# Reading a Minibinder Interface on (Phospho)adenosine Phosphosulfate Reductase

The starting design is a helical minibinder of 70 residues that rests its first two helices against (phospho)adenosine phosphosulfate reductase. Every structure and outcome here is computed, and none comes from a binding measurement.

Target sequence: MKRFKDIELKKLNSQLRGVAPSEIIQWVLSSSDKPVVTTNFRPYEAAILYACVQVDPNIKVIWCDTGYNTPQTYKHANYLIDRLALNVKLYTPEETAAYRDAFFNGIPQVDSTDHAEFTRQVKLEPFQRAMAQQQPEVWFTNLRKGQTSFRDSIDILSYSKDGVLKVSPFYHWDDEKLDDYLRENKLPNEFKYFDPTKVLENRECGLHA

Starting design: MSLSGLSKDEQYDVVIAAHIELTRIVYKAGDPEARDELRDIFFEALEAIDNGDDDDDDDDDLLFSLFSSV

Computed backbone of the complex, before any changes:
Amino acid sequence: MKRFKDIELKKLNSQLRGVAPSEIIQWVLSSSDKPVVTTNFRPYEAAILYACVQVDPNIKVIWCDTGYNTPQTYKHANYLIDRLALNVKLYTPEETAAYRDAFFNGIPQVDSTDHAEFTRQVKLEPFQRAMAQQQPEVWFTNLRKGQTSFRDSIDILSYSKDGVLKVSPFYHWDDEKLDDYLRENKLPNEFKYFDPTKVLENRECGLHA
Amino acid sequence: MSLSGLSKDEQYDVVIAAHIELTRIVYKAGDPEARDELRDIFFEALEAIDNGDDDDDDDDDLLFSLFSSV
């Protein structure tokens, strides 16, 4: 697939902002091969899964399961996989959570010297292995404005560090618009999501909302 | 520079808008050969703008011809 130049990308992002998510996906898939969509089954991610399968029912869904998801997230994932007939490519850490917990004494805090290696084992390595094996040219995500990486210029269309075209059809949508989309399409939304790489931040906040 | 009195910036706007609309039409028709042809024309048009072929109306004629063909 030819790489879009900066001016072309800027113009595309300006015009695609007014285009419905399914039509953005249609447009991208008309000009490219080897698409994937990624998910952790976080809140609102049913939207990107639904939108993608409406256009390409057999799209590969990369799921990097840390092994620390809540029962609610696993039940949510199972329901969506069945309902949408998702073509899931599951990637898990090489070691089980119980094995790892024996060596880290549970989940390390964000400030721990063990945190970087824990994160590599449960998030980075499985994702890197998935991308190396699947070698996509197009990567669909549910990323939205305000969930930014500190380094990347991100919009509906952007390029990853490795030159993969990242496509975030819901990038400019707020929570209310996504809620309406999920409701109109009778899709569930599960908020009981656990990220094992952020344990200290959750405990320090004491947040129950 | 009559018909192509558009700047490069404006030429990109026109070509991209046309391709988005034509993709909707071709997708609805379910014609993968037309989709591949439209894709090729799109990338040819982008390359022509980038290369500064704006003193020739062929890019405008190519888009017009696509609208006129079956």

Binder helix 1 lies along the target's helices, running from target Ile7 and Lys11 to Gln26 and Trp27. Binder helix 2 also meets target Trp27 and reaches the loop holding target Phe4 and Lys5. Each new design is made from, and compared with, the best so far, called the current lead.

## 1. F42G

Q: Binder Phe42, on helix 2, rests against target Trp27. What happens when F42G removes its side chain?

A: The mutation is predicted to impair binding severely and is dropped. No reliable pose emerges. Glycine probably leaves a hollow beside the target's ring, and it may also loosen the helix.

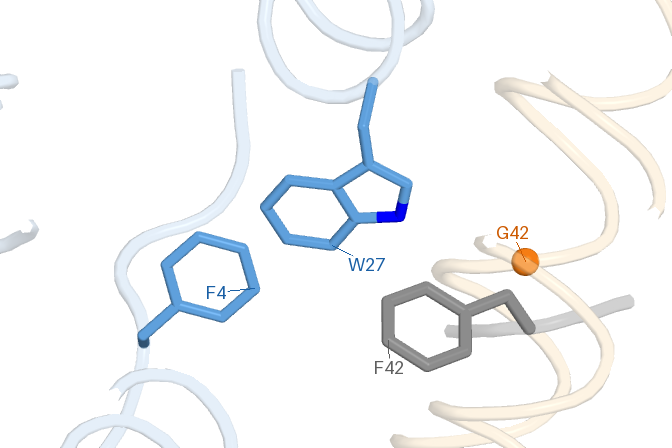
F42G is shown with the old side chain in gray, the new residue in orange, and target Phe4 and Trp27 in blue. Throughout, dashed lines are the polar contacts of just the one model drawn; some don't hold up in repeat predictions, and the text doesn't count them.

## 2. F42L and L46M

Q: On binder helix 2, Phe42 touches target Trp27 and Leu46 touches target Glu8. How do F42L and L46M fare, given that both stay hydrophobic?

A: Together they are predicted to diminish binding greatly, so the starting design stays. The binder cannot be placed with confidence. Leucine may be a poor substitute for a flat aromatic face, but the methionine could also be responsible.

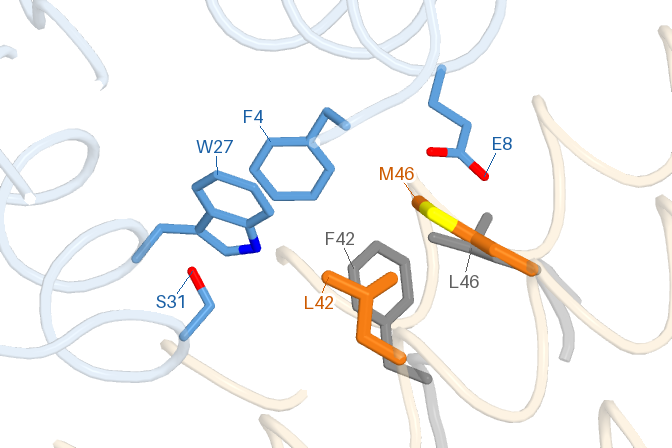
F42L and L46M appear with target Phe4, Glu8, Trp27 and Ser31.

## 3. I16M

Q: Binder Ile16, on helix 1, nestles among target Lys11, Leu12 and Gln15. What does I16M do there?

A: It is predicted to impair binding sharply and is set aside. With no dependable pose, the reason is a guess: this site may suit compact, branched isoleucine better than a longer, more flexible chain.

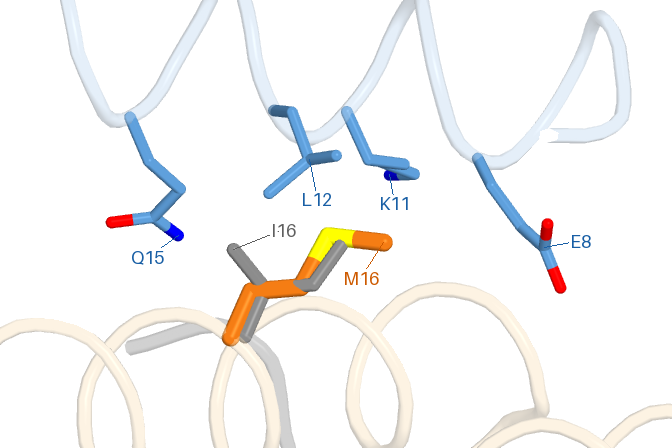
I16M is drawn among target Glu8, Lys11, Leu12 and Gln15.

## 4. T23V and Y27W

Q: On helix 1, binder Thr23 lies against target Trp27, and binder Tyr27 against target Gln26. What follows from T23V with Y27W?

A: The pair is predicted to improve binding, and this design becomes the current lead. Binder Val23 keeps the contact with target Trp27 and adds Ser30. The binder's new Trp27 spreads over target Gln26, Ser30 and Val55, while binder Arg35 loses its packing against that serine.

Valine swaps a hydroxyl for a methyl beside an aromatic ring, and tryptophan offers a broader face. Better nonpolar packing is a plausible reason, though neither mutation can be credited alone.

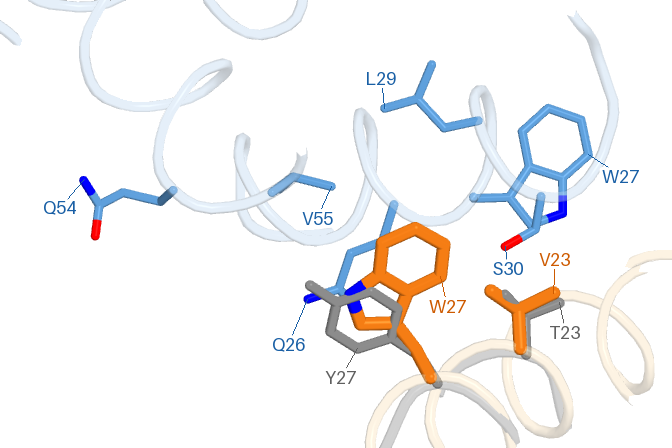
T23V and Y27W are shown near target Gln26, Trp27, Ser30 and Val55.

## 5. D50R

Q: Binder Asp50, on helix 2, leans on target Lys5 and forms a salt bridge with it. What if D50R reverses the charge?

A: The reversal is predicted to boost binding and joins T23V and Y27W in the current lead. Binder Arg50 still touches target Lys5, but now forms a salt bridge with target Glu8 and a hydrogen bond to the backbone of target Arg3. Binder Tyr12 gains a hydrogen bond to the same glutamate, while binder Glu47 loses a salt bridge to target Lys2. Arginine's reach and branched, charged tip probably let it tie the target's loop and helix together.

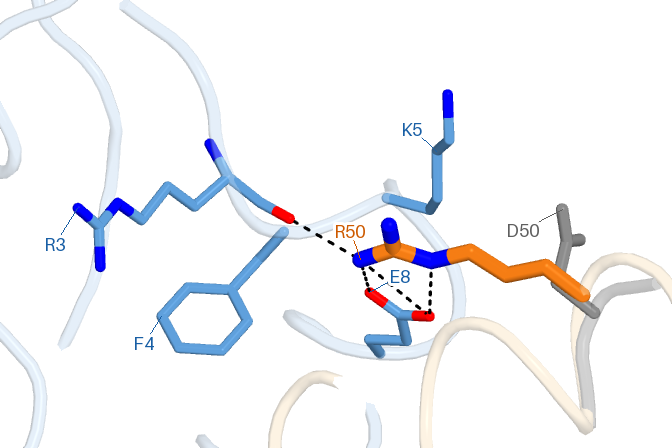
D50R is seen beside target Arg3, Phe4, Lys5 and Glu8.

## 6. D36R

Q: Binder Asp36, on helix 2, has no lasting contact with the target. What does the same reversal, D36R, do here?

A: Predicted binding is about the same, and the mutation is not kept. The arginine finds no steady partner either, which suggests that a charge matters mainly where something can meet it.

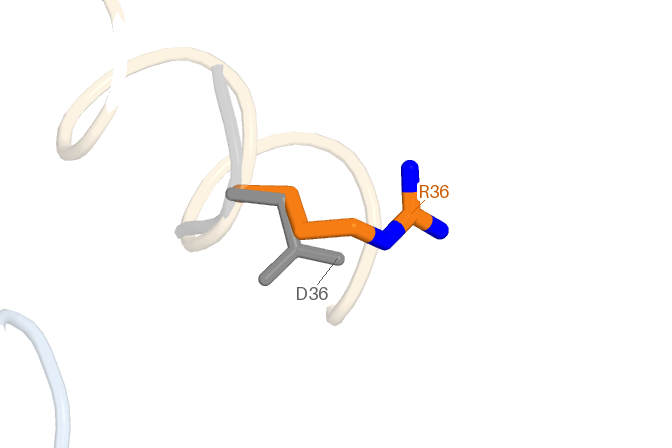
D36R is shown with no target residue near enough to draw.

## 7. F67L

Q: Binder Phe67 belongs to helix 3 and makes no steady target contact. Does F67L alter anything?

A: It is predicted to leave binding essentially unchanged, so the current lead stands. Leucine also stays off the target, and the ring seems unnecessary for the interface.

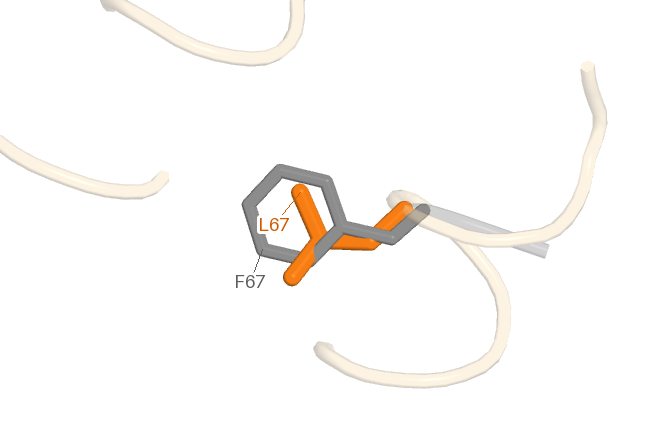
F67L appears without any target residue in drawing range.

## 8. D13Y and V23K

Q: Binder Asp13 packs and forms a salt bridge with target Lys11, and has a backbone hydrogen bond to target Gln15. Further along helix 1, binder Val23 covers target Trp27 and Ser30. What comes of D13Y with V23K?

A: This design is predicted to diminish binding drastically and is discarded. Its pose is uncertain. Tyrosine cannot supply the lost negative charge, and lysine brings a charge to a largely nonpolar contact; either or both could explain the result.

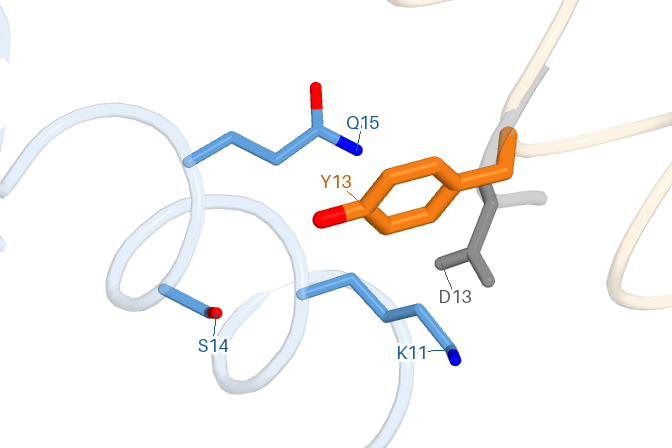
D13Y, laid onto the earlier design's pose, is shown with target Lys11, Ser14 and Gln15.

## 9. P32K and L38G

Q: Neither Pro32 nor Leu38, on binder helix 2, keeps contact with the target. How does binding respond to P32K with L38G?

A: Little change is predicted, and neither mutation is carried forward. The new residues have no steady target partners, although binder Val23 now also touches target Gln26. Glycine seems tolerable here, unlike at binder position 42, perhaps because no interface side chain is removed.

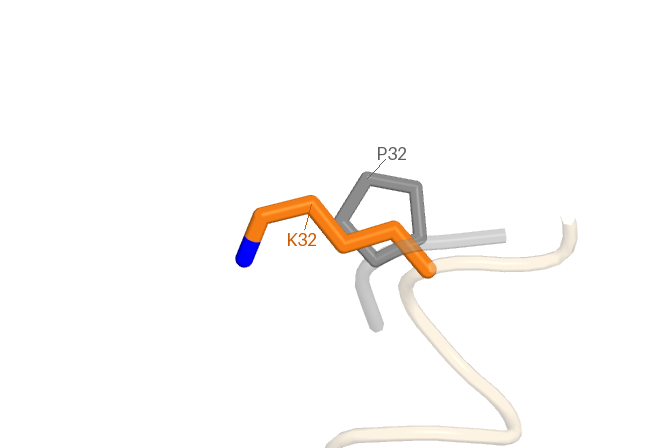
P32K is pictured with no target residue close enough to include.

## 10. E37R and S65E

Q: Binder Glu37 on helix 2 and Ser65 on helix 3 both lack stable target contacts. What do the charge changes E37R and S65E bring?

A: Binding is predicted to hold roughly level, and the current lead remains. Neither replacement engages the target, the likely reason they matter so little.

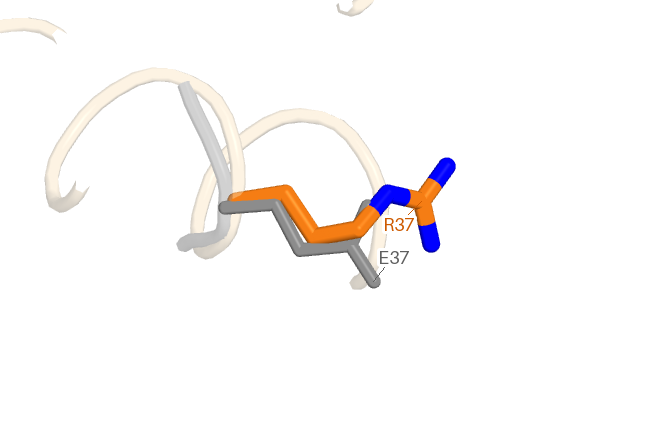
E37R is shown, with the target too distant to draw.

## 11. Y12L and D55E

Q: Binder Tyr12, on helix 1, lies against target Ile7, Glu8 and Lys11 and hydrogen-bonds to that glutamate. Binder Asp55 sits in a loop with no steady target contact. What happens with Y12L and D55E?

A: The pair is predicted to make little difference to binding and is not adopted. Binder Leu12 touches the same target residues without the hydrogen bond, and binder Glu55 remains unengaged. Packing may therefore count for more than the hydroxyl at position 12.

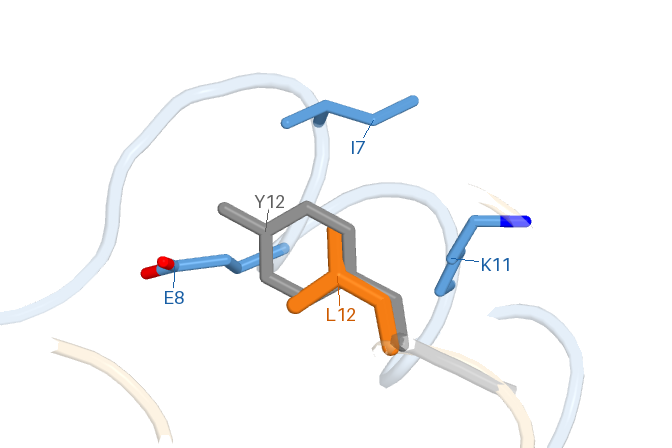
Y12L is drawn against target Ile7, Glu8 and Lys11.

## 12. K28A

Q: Binder Lys28 follows the tryptophan on helix 1 and has no persistent target partner. What does trimming it with K28A do?

A: Predicted binding hardly moves, and the current lead keeps its lysine. Alanine makes no steady contact either. Neighbors in a helix point in different directions, which probably keeps this position out of the interface.

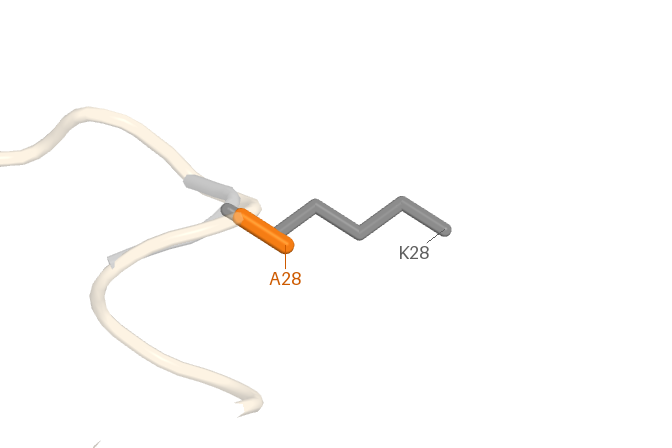
K28A appears with no target residue close enough to show.

## 13. R24L and F42K

Q: Binder Arg24, on helix 1, lies against target Glu23 in a salt bridge. In the current lead, binder Phe42 touches target Phe4 as well as Trp27. What results from R24L with F42K?

A: The combination is predicted to impair binding heavily and is rejected. No trustworthy pose is found. Leucine forfeits a charge pair, and lysine would put a charge into an aromatic cluster. The latter fits the other designs lacking Phe42, but the two effects cannot be separated.

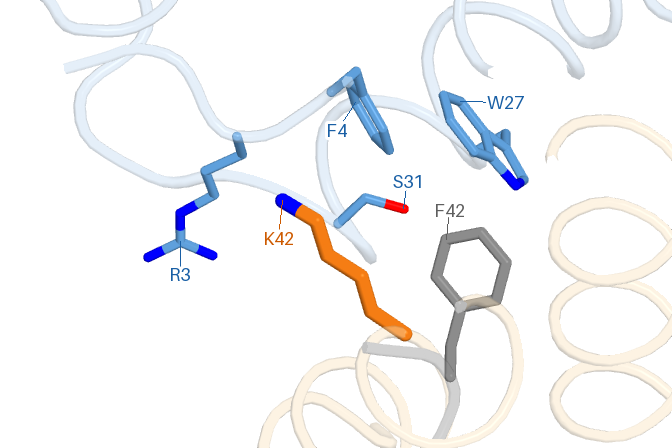
F42K is overlaid on the earlier design's pose, with target Arg3, Phe4, Trp27 and Ser31.

## 14. D13E and R50A

Q: Binder Asp13 engages target Lys11 and Gln15, while binder Arg50 links target Arg3, Lys5 and Glu8. Where do D13E and R50A take the design?

A: They are predicted to diminish binding, so neither is kept. Binder Glu13 preserves the aspartate's contacts, whereas binder Ala50 touches only target Lys5. Binder Tyr12 loses its hydrogen bond to target Glu8, and binder Glu47 gains a salt bridge with target Lys5. The missing arginine bonds offer an explanation, but this design cannot exclude a cost from D13E.

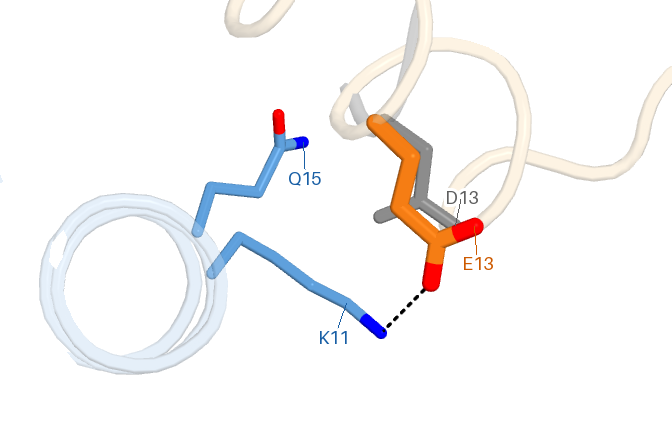
D13E is shown next to target Lys11 and Gln15.

## 15. R35L

Q: Binder Arg35, on helix 2, only grazes target Ser30. What does the nonpolar replacement R35L do?

A: No appreciable change in binding is predicted, and the current lead carries on. Leucine brushes the same serine just as lightly, so this position probably contributes little with either side chain.

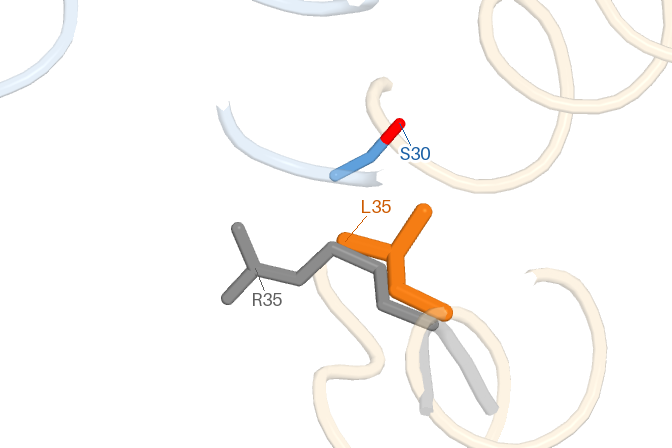
R35L is seen near target Ser30.

## 16. R39N and R50Q

Q: Binder Arg39, on helix 2, rests on target Ser31 and Ser32 and forms a salt bridge with target Asp33, while sitting near the like charge of target Arg3. Binder Arg50 meets target Arg3, Lys5 and Glu8. What if R39N and R50Q make both neutral?

A: The mutations are predicted to impair binding greatly and are left behind. Binder Asn39 hydrogen-bonds to the backbone of target Ser30, and binder Gln50 scarcely reaches target Lys5. Binder Tyr12 loses its hydrogen bond to target Glu8, and binder Phe42 its contact with target Phe4.

Binder Arg35 now packs against target Ser30 and binder Glu47 pairs with target Lys2, apparently without compensating. Losing both arginines' salt bridges may loosen helix 2, though each mutation's share is unknown.

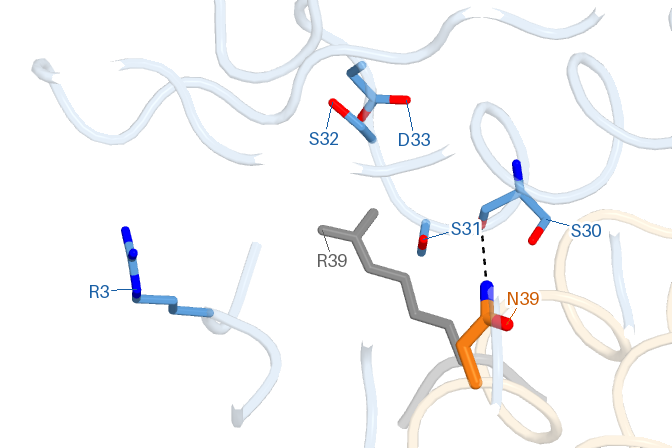
R39N appears with target Arg3, Ser30, Ser31, Ser32 and Asp33.

## 17. R50V

Q: Binder Arg50 bonds to target Glu8 and the backbone of target Arg3, and lies along target Lys5. What does R50V do on its own?

A: Valine is predicted to diminish binding, so arginine stays. The new side chain keeps only the contact with target Lys5. Binder Tyr12 again loses its hydrogen bond to target Glu8, while binder Glu47 pairs with target Lys2. This single mutation suggests that arginine's polar bonds matter, since aspartate, alanine, glutamine and valine all fail to reproduce them.

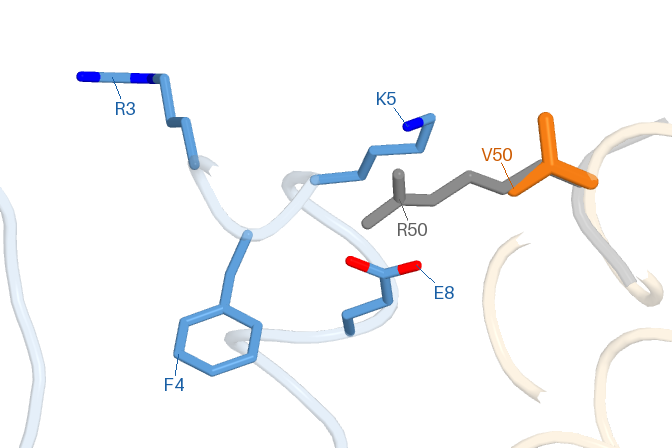
R50V is drawn beside target Arg3, Phe4, Lys5 and Glu8.

## 18. D9I and I20Q

Q: On helix 1, binder Asp9 forms a salt bridge with target Lys11, and binder Ile20 sits against target Leu16 and Trp27. What is the effect of D9I with I20Q?

A: The pair is predicted to impair binding severely, leaving the current lead in place. No convincing pose results. Removing a charge partner and putting a polar amide against a hydrophobic patch are both plausible causes, and neither is tested alone.

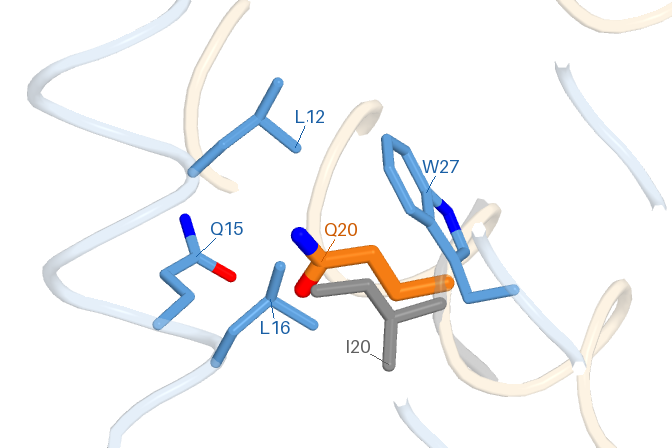
I20Q, placed on the earlier design's pose, is shown with target Leu12, Gln15, Leu16 and Trp27.

## What this target wants from a binder

The best design overall carries T23V, Y27W and D50R. Together they are predicted to improve binding greatly over the start, and the modelled interface is confident.

Final design: MSLSGLSKDEQYDVVIAAHIELVRIVWKAGDPEARDELRDIFFEALEAIRNGDDDDDDDDDLLFSLFSSV

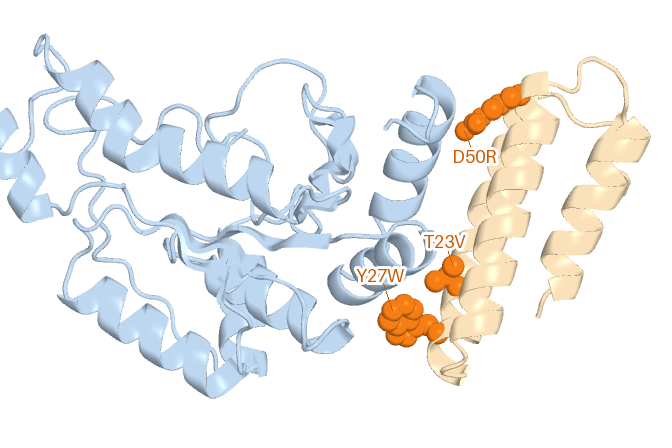
The whole final complex is shown with the target in pale blue, the binder in pale orange, and the side chains that differ from the start as orange spheres.

The predictions favor a closely fitted hydrophobic center over target Phe4, Leu12, Leu16 and Trp27. Single mutations support an aromatic Phe42 and a branched Ile16 in the binder. Paired mutations suggest nonpolar Ile20 and Val23, with a broad tryptophan at binder position 27. Binder position 12 appears to accept either tyrosine or leucine.

Around that center, the predictions favor charges that reach a partner. The clearest is binder Arg50, which spans target Glu8 and the backbone of target Arg3. Less directly, they support acidic binder residues 9 and 13 facing target Lys11, and binder Arg24 and Arg39 facing target Glu23 and Asp33, respectively.

They disfavor shrinking binder Phe42, replacing binder Ile16 with methionine, bringing polar or charged groups into the hydrophobic center, and shortening binder Arg50. The mutations tried at positions with little or no target contact leave predicted binding about where it is.